Minibinder variants against a conserved domain protein from Prevotellaceae

The target is a conserved domain protein from Prevotellaceae.

Target sequence: MTYDQQILSILTSVGDKGISVMQVSKHVYNMNLSFFYTPDLNEIRAYVQQYLLKNSKSPQSLIESTGRRGYYRLNTQNNPDARQLMLEFGSSL

Starting binder sequence: HLTRRQQLRRLGERREEEAAPLLSPEERAVWRRIVEAFVETPPPGAEAAGLSAEEAAENATPEETRTSLALLDLSFQSFMERVRAQ

All structures and binding outcomes here are computational estimates, and none has been measured.

Step 1 edits the binder with Val30→Phe + Leu74→Val. Val30, in helix 2, rests against the target's Ser34 and Phe35, and Leu74, in helix 4, against its Met1, Ser9 and Met31. Our model estimates that the pair diminishes binding. The variant cannot be placed reliably on the target. The bulky ring may crowd one site, or the shorter valine may underfill the other, but their effects cannot be separated.

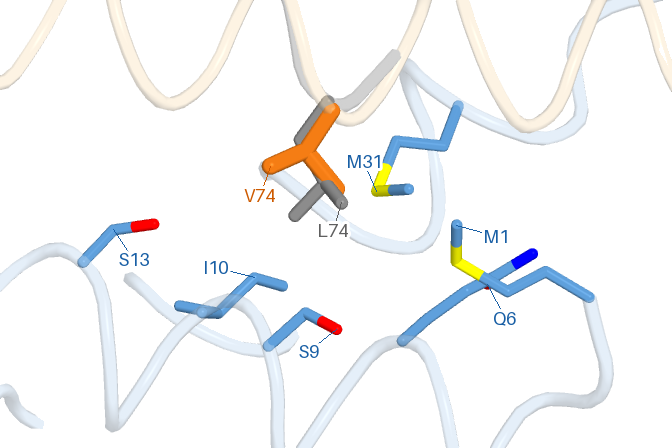
Leu74→Val, overlaid on the earlier design's pose, with the old side chain in gray, the new one in orange, and target residues including Met1, Ser9 and Met31 in blue. Here and below, any dashes link polar atoms that lie close in one sampled model; only those that persist from model to model count as bonds in the text.

Step 2 makes Val30→Leu alone, beside the target's Ser34 and Phe35. This variant should bind about as well as the starting design, which stays in place. Leucine keeps both contacts and reaches the target's Leu33, while binder Ser78 loses a hydrogen bond to target Gln6. The site seems to accept a slightly larger aliphatic group without rewarding it.

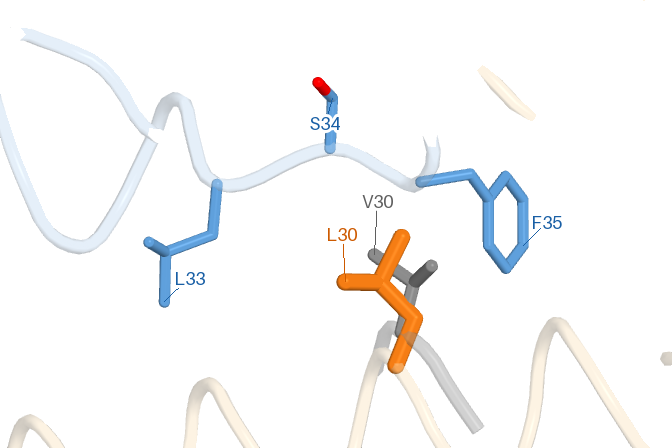
Val30→Leu beside target Leu33, Ser34 and Phe35.

Step 3 makes Arg4→Tyr in helix 1, where the arginine has no lasting contact with the target. The complex is predicted to be tighter than with the starting design, and the edit is carried forward. Tyrosine makes no lasting contact either, so the interface does not explain the gain.

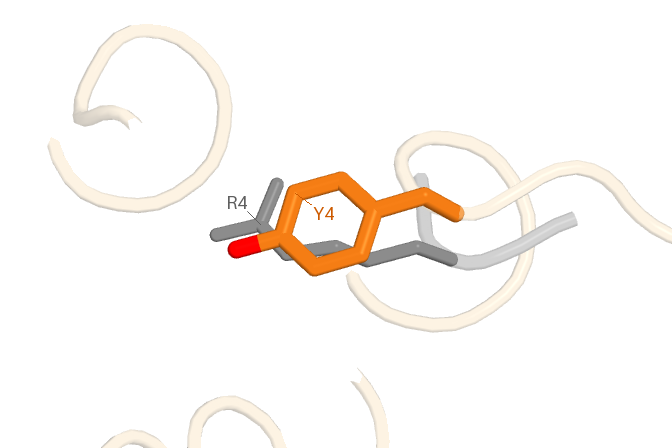
Arg4→Tyr, with no target residue near enough to draw.

Step 4 repeats Val30→Leu, now with Tyr4 present and the valine still against the target's Ser34 and Phe35. The prediction classes it as affinity-preserving, and it is not kept. Leucine touches the same residues, which again suggests that either aliphatic side chain serves.

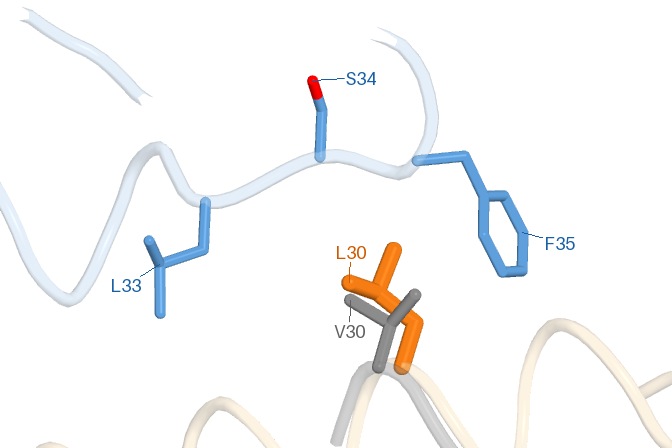
Val30→Leu with target Leu33, Ser34 and Phe35.

Step 5 makes Leu74→Met, replacing the helix 4 side chain that meets the target's Met1, Ser9 and Met31. The modelled interface is plausibly less stable, so leucine stays. Methionine retains only the Ser9 contact, although binder Ser75 now touches target Met31. A flexible, unbranched chain probably fills this spot less well than leucine.

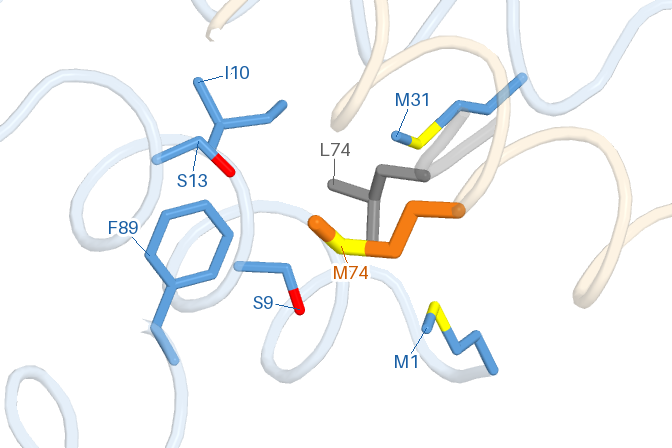
Leu74→Met among target residues including Met1, Ser9, Ile10 and Met31.

Step 6 makes Arg33→Asn + Ile34→Phe in helix 2. Both original residues lie against the target's Leu33, and the arginine also hydrogen-bonds to its Thr38. Our model estimates that the pair greatly diminishes binding, and both are dropped. No dependable arrangement of the complex emerges. Losing arginine's reach or forcing in a rigid ring could each be responsible.

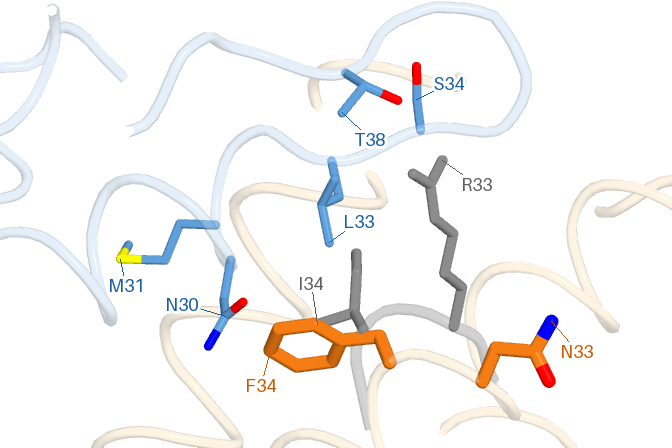
Arg33→Asn + Ile34→Phe near target Asn30, Leu33, Ser34 and Thr38.

Step 7 makes Ser75→Glu in helix 4, where the serine only grazes the target's Met31. In the prediction, this variant should bind far more tightly than the best design so far, and it is carried forward. Glutamate hydrogen-bonds to the target's His27 and Asn30 and lies against its Asn30 and Met31. Binder Ile34 also shifts from target Leu33 to Asn30. The likely benefit is fuller contact with a stretch of target helix that serine hardly reaches.

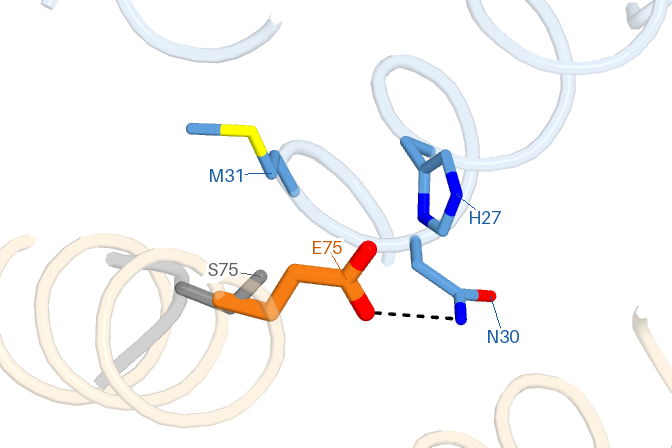
Ser75→Glu with target His27, Asn30 and Met31.

Step 8 makes Pro44→Lys in the loop after helix 2, where proline sits on the target's Val14 and Ile19. The complex is predicted to be weaker than with the best design so far, so proline stays. Lysine keeps only Ile19, and binder Glu47 and Ala48 lose hydrogen bonds to target Ser20 and Arg68, respectively. Proline probably both covers the nonpolar patch and holds the loop in shape.

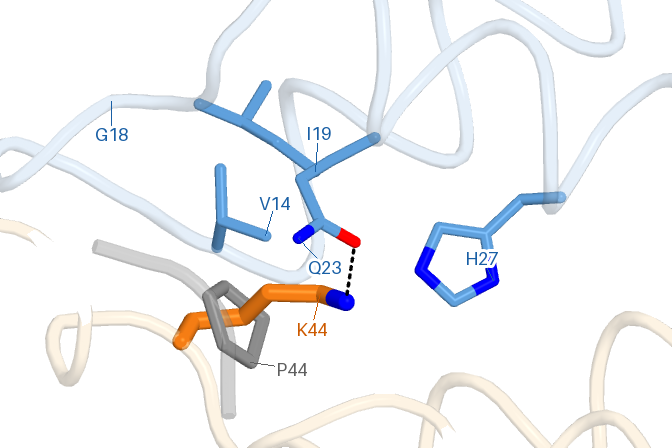
Pro44→Lys near target Val14, Ile19 and Gln23.

Step 9 makes Glu26→Ala in helix 2, where glutamate leans on the target's Phe35. The variant is computed to be affinity-preserving and is not kept. Alanine still touches the ring, so this contact appears to need neither charge nor length.

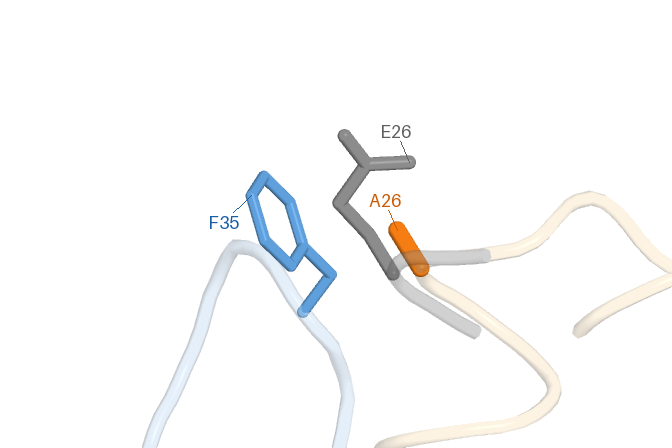
Glu26→Ala beside target Phe35.

Step 10 makes Ala48→Met. This loop alanine nestles against the target's Arg68 and Tyr71 and hydrogen-bonds to both through its backbone. The modelled interface is plausibly as stable as before, and alanine stays. Methionine touches only Arg68 and makes neither bond, while binder Glu75 comes to rest against target His27. The lost contacts may be worth little, or may be offset.

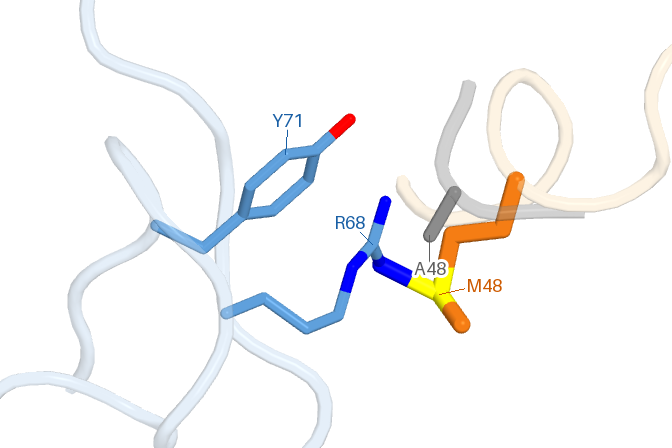
Ala48→Met with target Arg68 and Tyr71.

Step 11 makes Leu71→Asn + Glu81→Leu in helix 4. Leu71 covers the target's Ile10 and Ser13, and Glu81 hydrogen-bonds to the backbone of its Met1. Our model estimates a large loss of binding, and the pair is set aside. The binder's position becomes uncertain. A polar amide on a largely nonpolar surface is a plausible cause, but leucine's inability to replace the glutamate bond could also matter.

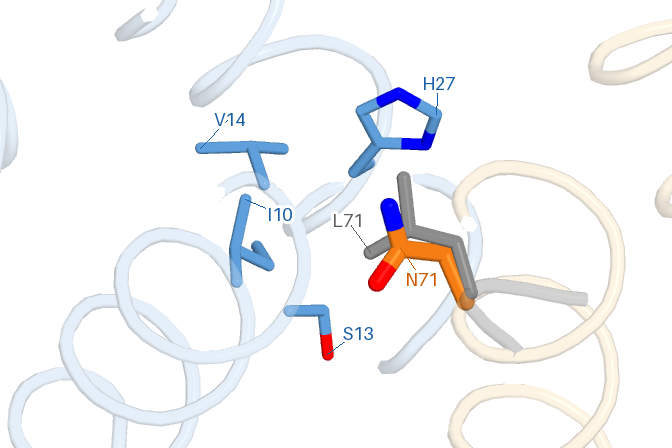
Leu71→Asn, overlaid on the earlier design's pose, with target Ile10, Ser13, Val14 and His27.

Step 12 makes Glu47→Ala, removing a loop side chain that hydrogen-bonds to the target's Ser20, Gln23 and Tyr71. The variant is expected to bind about as well as the best design so far, and is not kept. Alanine merely brushes target Arg68, and binder Ala48 loses contacts too. These polar interactions may add little because water can satisfy the same groups.

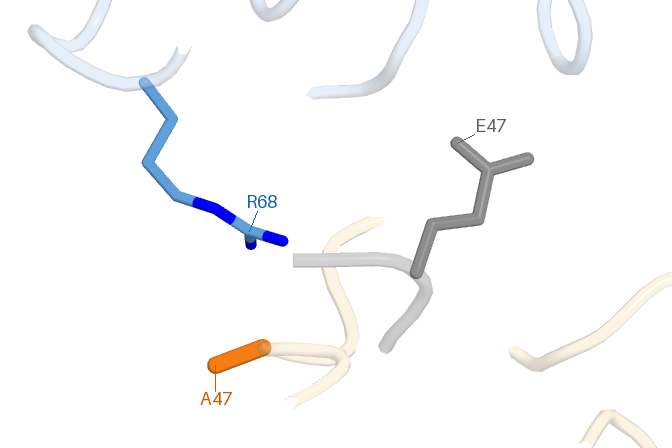
Glu47→Ala near target Arg68, with the old binder overlaid on the new pose.

Step 13 makes Arg82→Pro near the end of helix 4. The arginine hydrogen-bonds to the backbone of the target's Met31 and Leu33 and lies along its Asn32. The complex is predicted to be about as tight as before, and arginine stays. Proline has no lasting target contact, while binder Ile34 and Glu75 gain packing with target Leu33 and His27, respectively. Those gains may compensate, and a helix breaker probably costs little so near the chain's end.

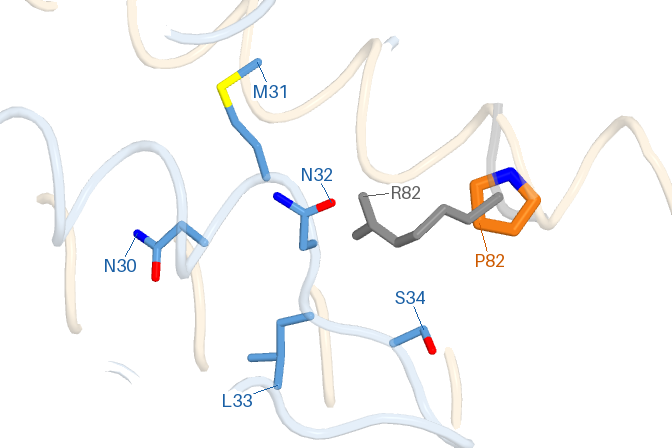
Arg82→Pro near target Met31, Asn32 and Leu33.

Step 14 makes Phe38→Tyr + Gln86→Ile. Phe38, in helix 2, touches the target's His27, and the terminal Gln86 touches its Phe36. The prediction classes the variant as strongly affinity-lowering, and it is dropped. There is no trustworthy structure from which to read new contacts. The added hydroxyl may not fit near target His27, but the terminal edit cannot be ruled out.

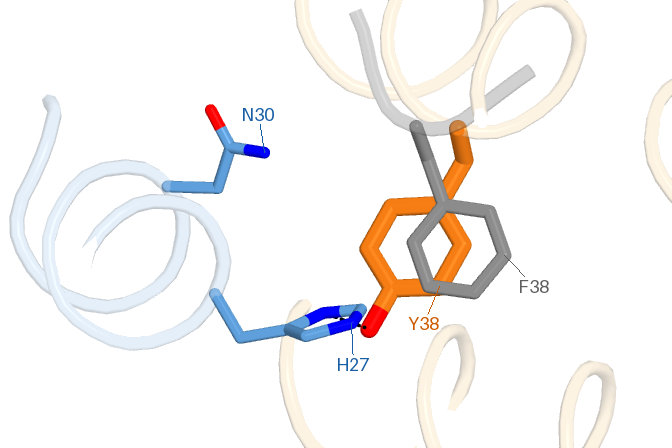
Phe38→Tyr with target His27 and Asn30.

Step 15 makes Glu75→Thr. The glutamate hydrogen-bonds to the target's His27 and Asn30 and rests against its Asn30 and Met31. The modelled interface is plausibly just as stable, and glutamate is retained. Threonine gives up the hydrogen bonds but keeps the packing, which suggests that covering the target's Asn30 and Met31 matters more here than charge or hydrogen bonding.

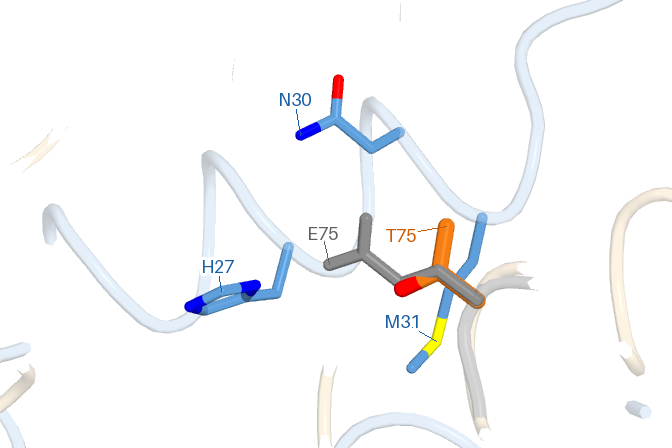
Glu75→Thr with target His27, Asn30 and Met31.

Step 16 makes Val30→Lys, where the valine now contacts the target's Leu33, Ser34 and Phe35. Our model estimates that the edit sharply diminishes binding, so valine stays. Lysine hydrogen-bonds to the backbone of target Ser34 but loses the packing, and binder Glu26 and Ile34 lose contact with target Phe35 and Asn30, respectively. Since leucine is tolerated, the likely problem is a long, charged side chain on a hydrophobic patch.

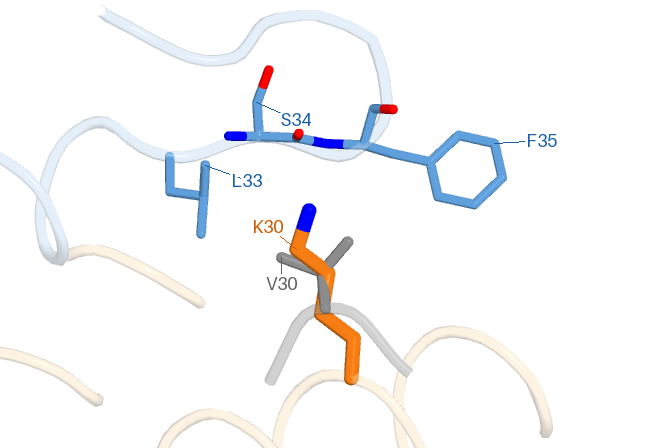
Val30→Lys beside target Leu33, Ser34 and Phe35.

Step 17 makes Ala37→Asn + Phe38→Ser in helix 2. Ala37 scarcely reaches the target's Asn30, and Phe38 lies against its His27. The variant is expected to bind more tightly than the best design so far, and both edits are kept. Each new side chain hydrogen-bonds to target Asn30. Binder Ile34 and Leu71 gain contact with target Leu33 and His27, respectively, while the loop loses some contacts with target Arg68 and Tyr71. Small polar groups probably suit the Asn30 amide, though neither edit can be credited alone.

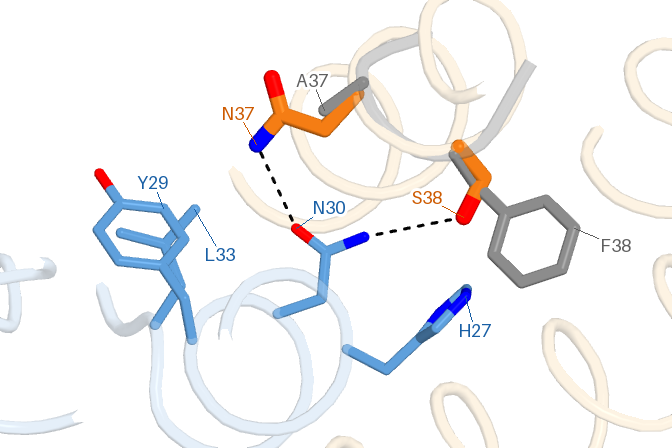
Ala37→Asn + Phe38→Ser with target His27, Tyr29, Asn30 and Leu33.

The best design overall carries Arg4→Tyr + Ala37→Asn + Phe38→Ser + Ser75→Glu. Its interface is modelled with confidence, and its predicted binding is far better than that of the starting design.

Final binder sequence: HLTYRQQLRRLGERREEEAAPLLSPEERAVWRRIVENSVETPPPGAEAAGLSAEEAAENATPEETRTSLALLDLEFQSFMERVRAQ

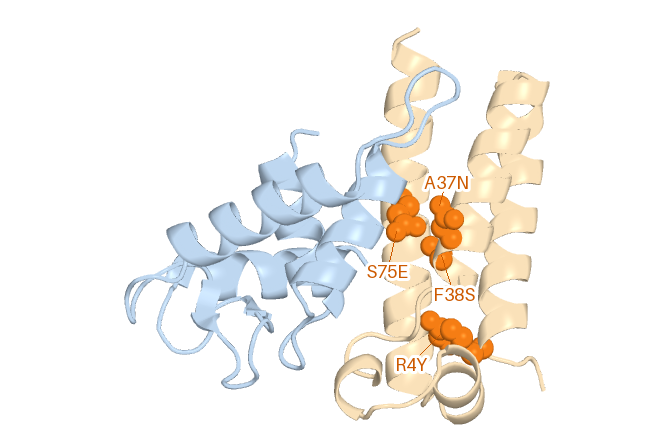
The whole final complex, with the target in pale blue, the binder in pale orange, and side chains that differ from the start as orange spheres.

The predictions favor a binder that closely surrounds the target's His27, Asn30 and Met31. Binder position 75 needs a side chain that covers this stretch, with glutamate and threonine serving about equally, and the small polar pair Asn37 and Ser38 is favored opposite target Asn30. Nonpolar contacts flank this center: valine or leucine at binder position 30 against the target's Leu33 to Phe35 loop, Leu74 against its Ser9, Ile10 and Met31, and Pro44 against its Val14 and Ile19. Binder Tyr4 is also favored, for no visible reason.

Binder positions 26, 47, 48 and 82 each tolerate the one substitution tried, even where it removes hydrogen bonds. The predictions argue against lysine at 30 or 44 and methionine at 74. Binder Arg33, Ile34, Leu71, Glu81 and Gln86 are safest left alone, and Phe30, Tyr38 and Val74 are best avoided, although the evidence for these comes only from paired edits.